# Refining a minibinder against a HicB-like antitoxin

The target is a HicB-like antitoxin domain-containing protein from the Parcubacteria group.

Target sequence: MNFPKLTFTAQIFREGRQYVSFNPELRVASCGKTADIAKENLKDAIRGFLLSAHKKGTLHDILEDAGFVRRKNSWRDPDLISFDRVTVSV

Starting binder sequence: MREYELIPESIKNKYREILKDPEVREKVIKALRKLVKEHGLDFDNPETRKAYYDAMHDIFPDRIAIIGGTPNLYKDVVEFLLELAESQ

Computed backbone of the complex, before any changes:
Amino acid sequence: MNFPKLTFTAQIFREGRQYVSFNPELRVASCGKTADIAKENLKDAIRGFLLSAHKKGTLHDILEDAGFVRRKNSWRDPDLISFDRVTVSV
Amino acid sequence: MREYELIPESIKNKYREILKDPEVREKVIKALRKLVKEHGLDFDNPETRKAYYDAMHDIFPDRIAIIGGTPNLYKDVVEFLLELAESQ
């Protein structure tokens, strides 16, 4: 199976003296001393995770669970309309 | 238990919650002891990193909190999870 070019969300959080990176679609995480390093480490972790999923025969299910839509010859990213931050009083 | 300062505290907390489940602790011990026996903790070697992701898939089939990064981070995650699972 060829690996198409896939686009994933990277959420970056500052945590003390380091940065935590998180992909909500796959729930994969990483970290680094800078935001850019944390993001690059996350990309590497996603790649390693997906290569393992391919080896195990679960890649298709994982991408569908992550919201990717299978097409004839490709995958379409989740139909993400917006990113918003909302505040709620409880 | 060691401090494991390379692992973000938020991630350590997720692992502590997940490993309250004894079935998860059993999977951690089984998969990560096998990883260490077969590959050691030489995460500069790409085959060790591949085996790590295979092991993490076996432990966390719903993809919760799988972390990757530098060789020392992989090593710390494996050691932290084993120490956490074995201490409960």
């Amino acid at each position: 199976m060829n690996f198409p070019k896939l686009t994933f969300t990277a959420q970056i959080f500052r945590e003390g003296r380091q940065y935590v990176s998180f992909n909500p679609e796959l729930r994969v995480a990483s970290c680094g001393k800078t935001a850019d390093i944390a993001k690059e480490n996350l990309k590497d972790a996603i790649r390693g995770f997906l290569l393992s999923a391919h080896k195990k025969g679960t890649l298709h299910d994982i991408l569908e669970d992550a919201g990717f839509v299978r097409r004839k010859n490709s995958w379409r990213d989740p139909d993400l309309i917006s990113f918003d931050r909302v505040t709620v009083s409880v | 238990m060691r401090e494991y300062e390379l692992i973000p505290e938020s991630i350590k907390n997720k692992y502590r919650e997940i490993l309250k489940d004894p079935e998860v602790r059993e999977k951690v011990i089984k998969a990560l002891r096998k990883l260490v026996k077969e590959h050691g903790l030489d995460f500069d070697n790409p085959e060790t990193r591949k085996a790590y992701y295979d092991a993490m898939h076996d432990i966390f089939p719903d993809r919760i909190a799988i972390i990757g990064g530098t060789p020392n981070l992989y090593k710390d995650v494996v050691e932290f999870l084993l120490e956490l699972a074995e201490s409960q």

All structures and outcomes here are computed predictions, not measurements.

## Design 1: Y53S

Y53, in the binder's third helix, rests against target A45 and G48. Is the prediction for Y53S a gain, a loss or no change?

Result: A loss, so the starting binder remains the running best. Serine reaches only G48, and binder L73 loses touch with target C31. A small polar side chain probably covers this patch of target helix poorly.

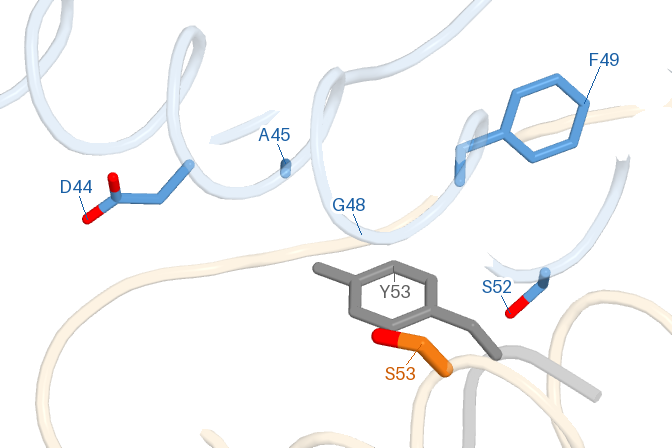
Y53S beside target A45, G48 and F49, with the old side chain gray, the new one orange and target residues blue. Each close-up shows one of several predicted models, with close polar atoms joined by dashes; only those that persist from model to model count as bonds in the text.

## Design 2: P8V

Binder P8 sits in a loop just before the first helix, against target V20 and C31. Is P8V predicted to be a gain-of-affinity substitution?

Result: No, predicted affinity drops sharply, and proline stays. The variant cannot be placed reliably on the target. Valine is also hydrophobic, so proline's shape or its restraint of the backbone may be what matters.

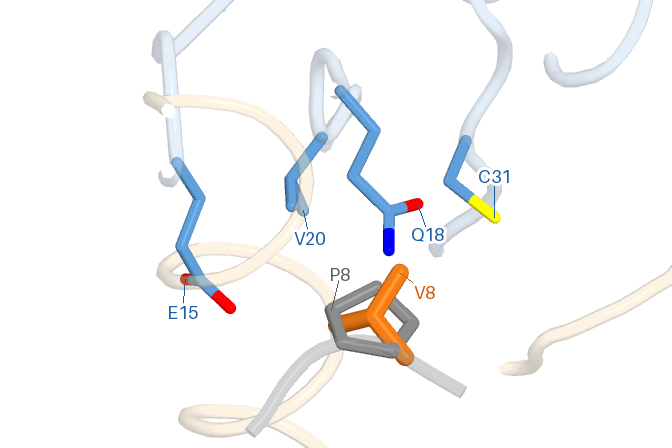
P8V laid onto the earlier design's pose, near target V20 and C31.

## Design 3: I66M

Binder loop residue I66 makes a backbone hydrogen bond with target A29 and leans on target F49. Claim: the I66M variant and the running best are predicted to bind about equally. True or false?

Result: True, and the substitution is not kept. Methionine contacts target S30 and C31 instead, so a similar outcome can conceal a different arrangement.

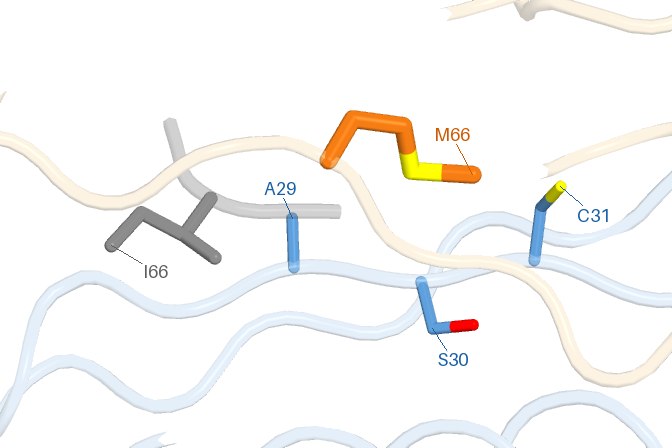
I66M near target A29, S30 and C31, with the old binder laid onto the new pose.

## Design 4: Y53L and R63Y

Binder Y53 covers target A45 and G48, while binder loop residue R63 lies near the like charge of target R27. Do Y53L and R63Y give the target a stronger predicted partner?

Result: No, an equivalent one, and neither is kept. L53 touches only G48, Y63 grazes R27, and binder H57 gains a hydrogen bond to target S52. The contacts lost with Y53S vanish here too, so either leucine is a better stand-in than serine or easing the charge repulsion offsets a cost.

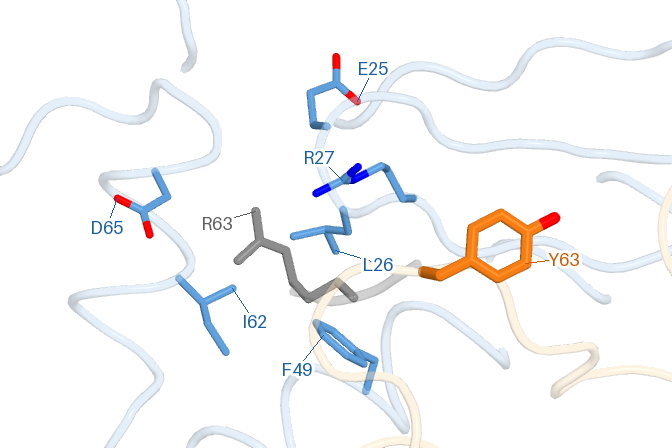
R63Y near target E25, L26 and R27.

## Design 5: L6K and P61V

In the binder's loops, L6 only brushes target Q18 and C31, and P61 has no lasting target contact. Are L6K and P61V bad news for predicted binding?

Result: No, they are good news, and this becomes the running best. K6 and V61 remain just as peripheral, though binder H57 now reaches target T58. The contacts offer little explanation, and neither substitution can be credited alone.

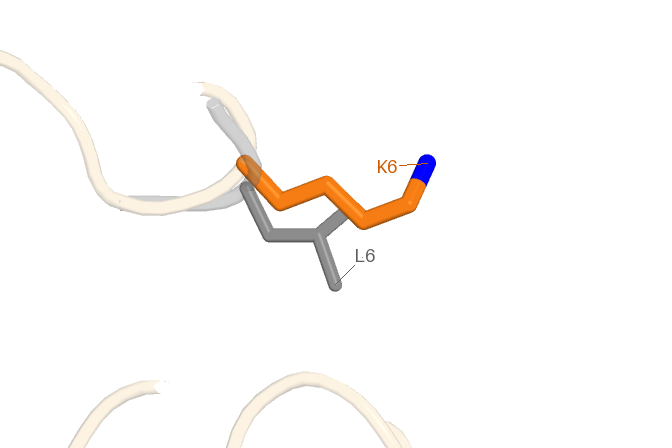
L6K, with no target residue close enough to be drawn.

## Design 6: P8T

Binder P8 still nestles against target V20 and C31. What would you expect P8T to do to binding strength, if anything?

Result: It is predicted to weaken binding greatly, and is dropped. Threonine keeps both contacts, touches target Q18 and hydrogen-bonds to target E15, but binder G68 loses its backbone bond to target A29. As with valine, proline's rigidity may be missed, and added contacts do not make up for it.

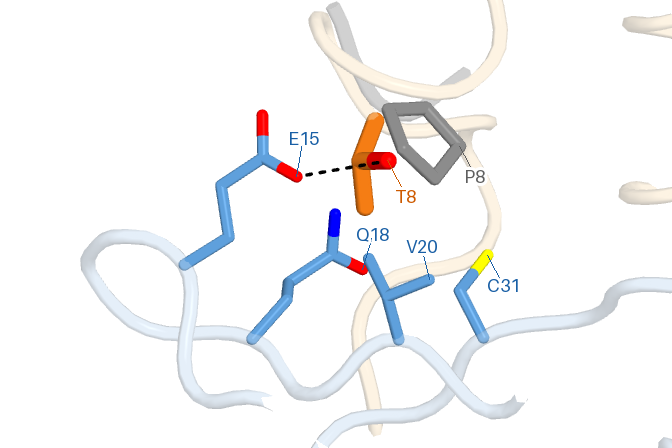
P8T among target E15, Q18, V20 and C31.

## Design 7: I64R and T70S

Binder loop residue I64 skims target R27, and T70, farther along the loop, makes no consistent contact. Do I64R and T70S bring a predicted gain, a loss or no change?

Result: A gain, and both enter the running best. R64 lies against target L26, R27 and F49, while S70 lightly meets target S30, C31 and N41. Binder H57 leaves F49, and binder D62 loses a backbone hydrogen bond to R27. Arginine's long side chain may supply useful packing despite the neighboring positive charge, but its effect is not isolated.

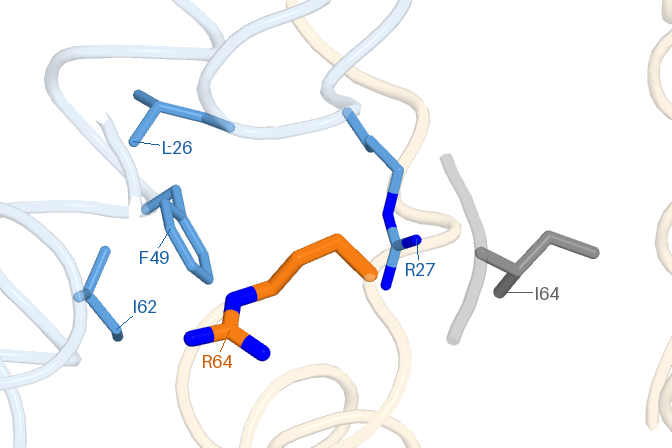
I64R beside target L26, R27 and F49.

## Design 8: R64E and I66L

Binder R64 spans target L26, R27 and F49, while binder I66 touches F49 and bonds to the backbone of target A29. Are R64E and I66L together predicted to raise affinity?

Result: No, predicted affinity is about unchanged, and the running best stands. E64 contacts target F22 and R27, L66 preserves isoleucine's interactions, and binder H57 returns to F49. Attraction between glutamate and R27 might compensate for lost packing, so a positive charge at position 64 seems optional.

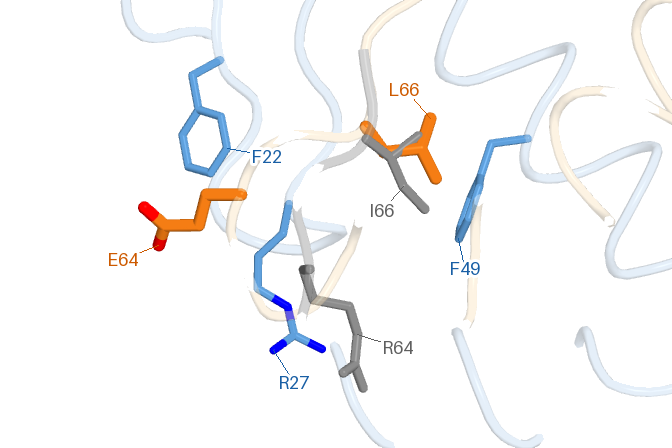
R64E and I66L near target F22, R27 and F49, with the old binder laid onto the new pose.

## Design 9: R64I and N72E

Binder R64 touches target L26, R27 and F49, whereas binder loop residue N72 has no regular partner on the target. Claim: the variant with R64I and N72E is predicted to bind about as well as the running best. True or false?

Result: False; it is predicted to bind worse and is set aside. I64 retains only R27, E72 stays out of contact, and binder E9 loses a backbone hydrogen bond to target E15. Reduced packing at position 64 is a plausible cause, though the charge added at 72 could contribute.

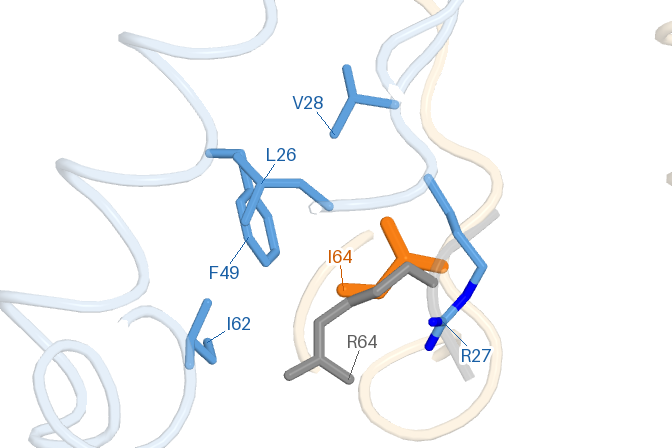
R64I near target L26, R27 and F49.

## Design 10: D54P and R64K

D54, in the binder's third helix, hydrogen-bonds to target S52, forms a salt bridge with target K55 and touches target K56. Binder R64 lies along target L26, R27 and F49. Do D54P and R64K make a stronger predicted partner than the running best?

Result: No, a far weaker one, and both are discarded. P54 merely touches S52, and K64 reaches only R27. Proline removes the charge pairing and probably distorts the helix, which would fit binder Y53 and H57 losing links to target S52 and T58, respectively. R64K may share the blame.

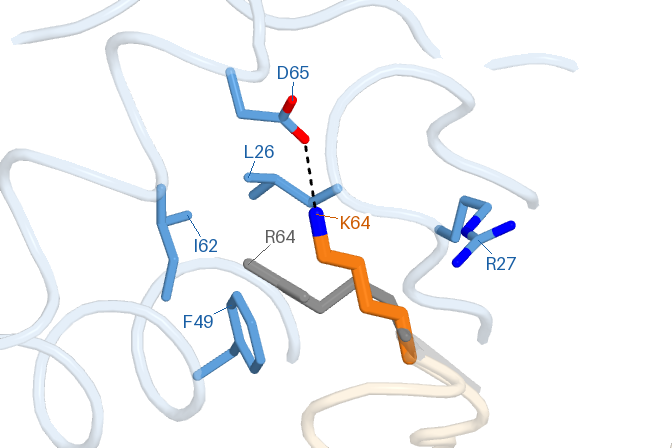
R64K beside target L26, R27 and F49.

## Design 11: K14E and Y53M

K14, in the binder's first helix, grazes target F22 and R27. Binder Y53 covers target A45 and G48 and has a backbone hydrogen bond with target S52. Are K14E and Y53M bad news for modelled binding?

Result: Yes, they are bad news, and neither is kept. E14 has no stable contact, and M53 trades A45 for target F49. The backbone bond to target A29 shifts from binder I66 to I67. Flexible methionine may replace the flat ring poorly, but the charge reversal could also matter.

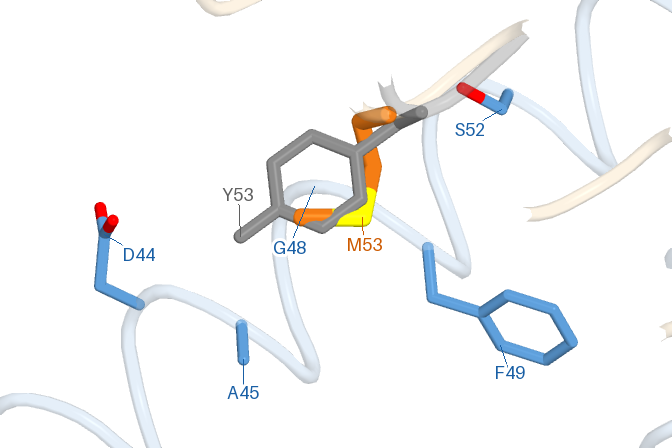
Y53M near target A45, G48, F49 and S52.

## Design 12: K14D and S70Y

Binder K14 just reaches target F22 and R27, and binder S70 brushes target S30, C31 and N41. What would you expect K14D and S70Y to do to binding strength?

Result: Probably nothing, by the prediction, so the running best stays. D14 makes no lasting contact and Y70 settles against N41, while binder R64 leaves target L26 and binder L73 leaves C31. These changes may cancel, or both positions may simply be tolerant.

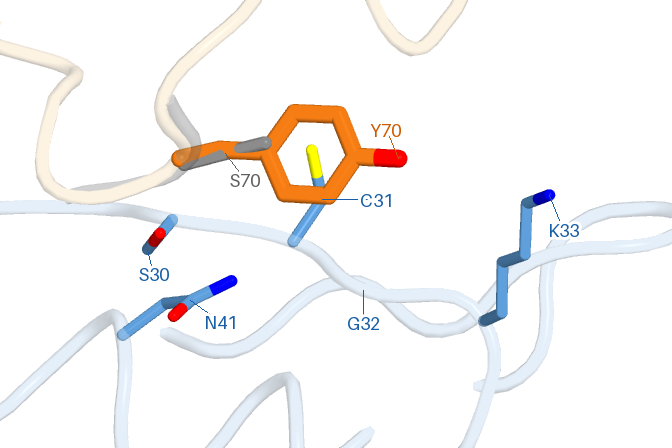
S70Y near target S30, C31 and N41.

## Design 13: P8L and R63L

Binder P8 fits against target V20 and C31, and binder R63 now only skims target R27. Is the prediction for P8L with R63L a gain, a loss or no change?

Result: A large loss, and the pair is rejected. No reliable bound arrangement emerges, so there are no new contacts to read. Removing proline is the likelier cause, since P8V and P8T each produce a large loss alone.

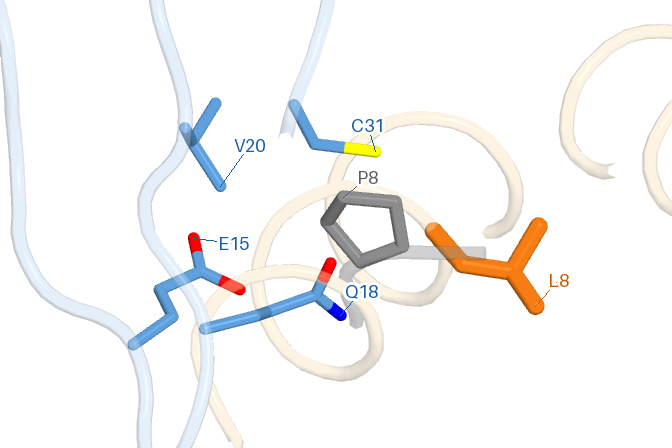
P8L laid onto the earlier design's pose, near target V20 and C31.

## Design 14: S10N and R64F

S10, in the binder's first helix, hydrogen-bonds to target E15, and binder R64 contacts target L26, R27 and F49. Are S10N and R64F a predicted gain-of-affinity pair?

Result: No, they reduce predicted affinity and are not kept. N10 bonds to E15 through its backbone rather than its side chain, and F64 touches target F22 and R27. E64 has those same partners in design 8 without a net loss, so the missing serine bond may matter, although phenylalanine also lacks glutamate's attraction to R27.

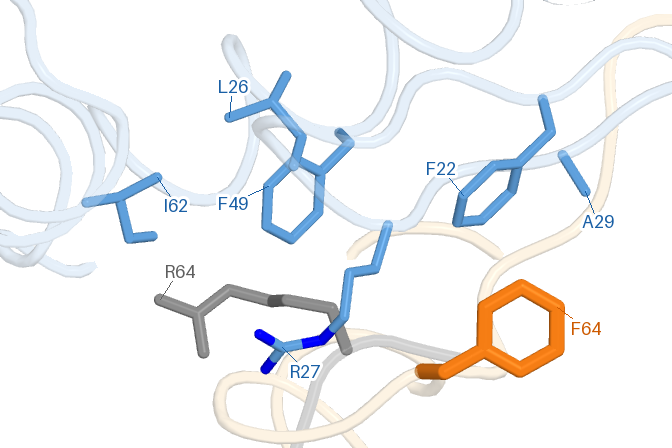
R64F near target F22, L26, R27 and F49.

## Design 15: A65L

Binder loop residue A65 makes only glancing contact with target R27. Claim: the A65L variant and the running best are predicted to bind about equally. True or false?

Result: False; the variant is predicted to bind better and becomes the running best. Leucine itself only brushes target F22 and R27. However, binder I11 now meets target A29, binder Y53 reaches target F49, and binder R64 hydrogen-bonds to the backbone of target L26. The larger side chain may help indirectly, by settling the binder against the target.

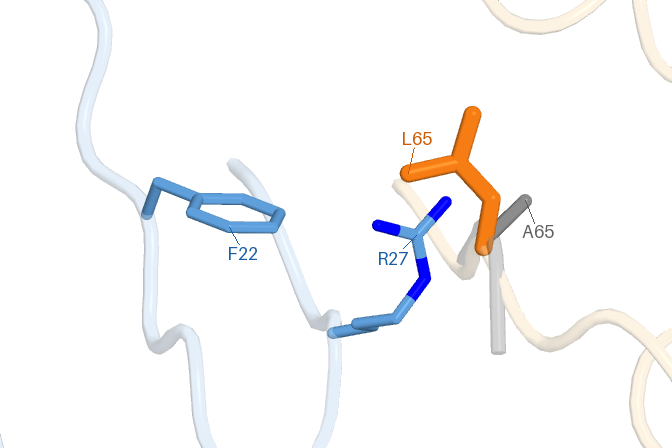
A65L beside target F22 and R27.

## Design 16: I67V

Binder loop residue I67 rests on target A29. Does I67V give the target a stronger predicted partner?

Result: No, an equivalent one, and isoleucine stays. Valine, one carbon smaller, scarcely reaches A29, suggesting that this bit of packing contributes little.

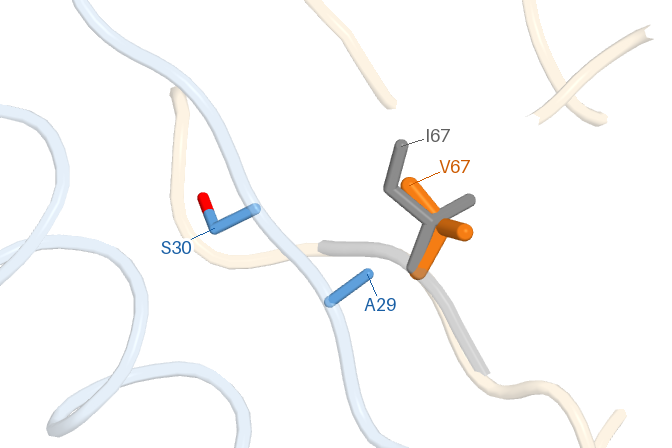
I67V near target A29 and S30.

## What this target wants from a binder

The overall best is design 15, which carries L6K, P61V, I64R, A65L and T70S. Its interface is modelled with confidence, and it is predicted to bind far better than the starting binder.

Final binder sequence: MREYEKIPESIKNKYREILKDPEVREKVIKALRKLVKEHGLDFDNPETRKAYYDAMHDIFVDRRLIIGGSPNLYKDVVEFLLELAESQ

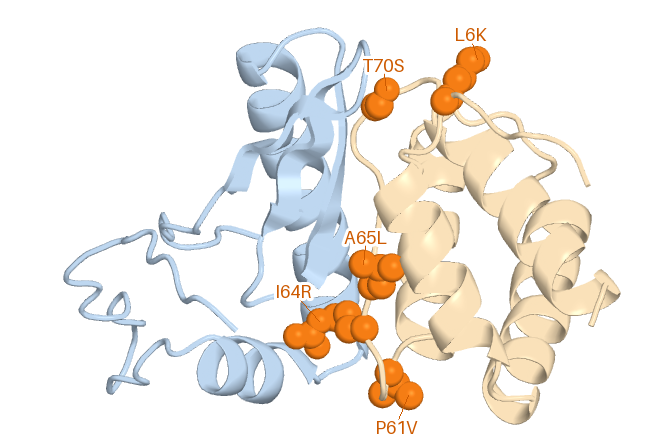
The final complex, with the target pale blue, the binder pale orange and side chains that differ from the start as orange spheres.

Most clearly, the predictions favor proline at binder position 8, against target V20 and C31. Nearby, they appear to prefer serine at 10, bonding to target E15.

Along the target's helix, they favor a large side chain at binder position 53, with tyrosine the safest choice. Acidic binder residues D54 and D58 pair with target K55 and K56, and binder H57 lies against target F49 and T58, though positions 57 and 58 are untested.

In the loop, binder I66 and G68 pair their backbones with the target strand from R27 to S30, and modest hydrophobic swaps at 66 and 67 are tolerated. Leucine is favored over alanine at 65. Arginine at 64 looks useful but is never tested alone.

The predictions argue against replacing binder P8 or shrinking Y53 to serine and, less directly, against putting proline in place of the salt-bridging D54.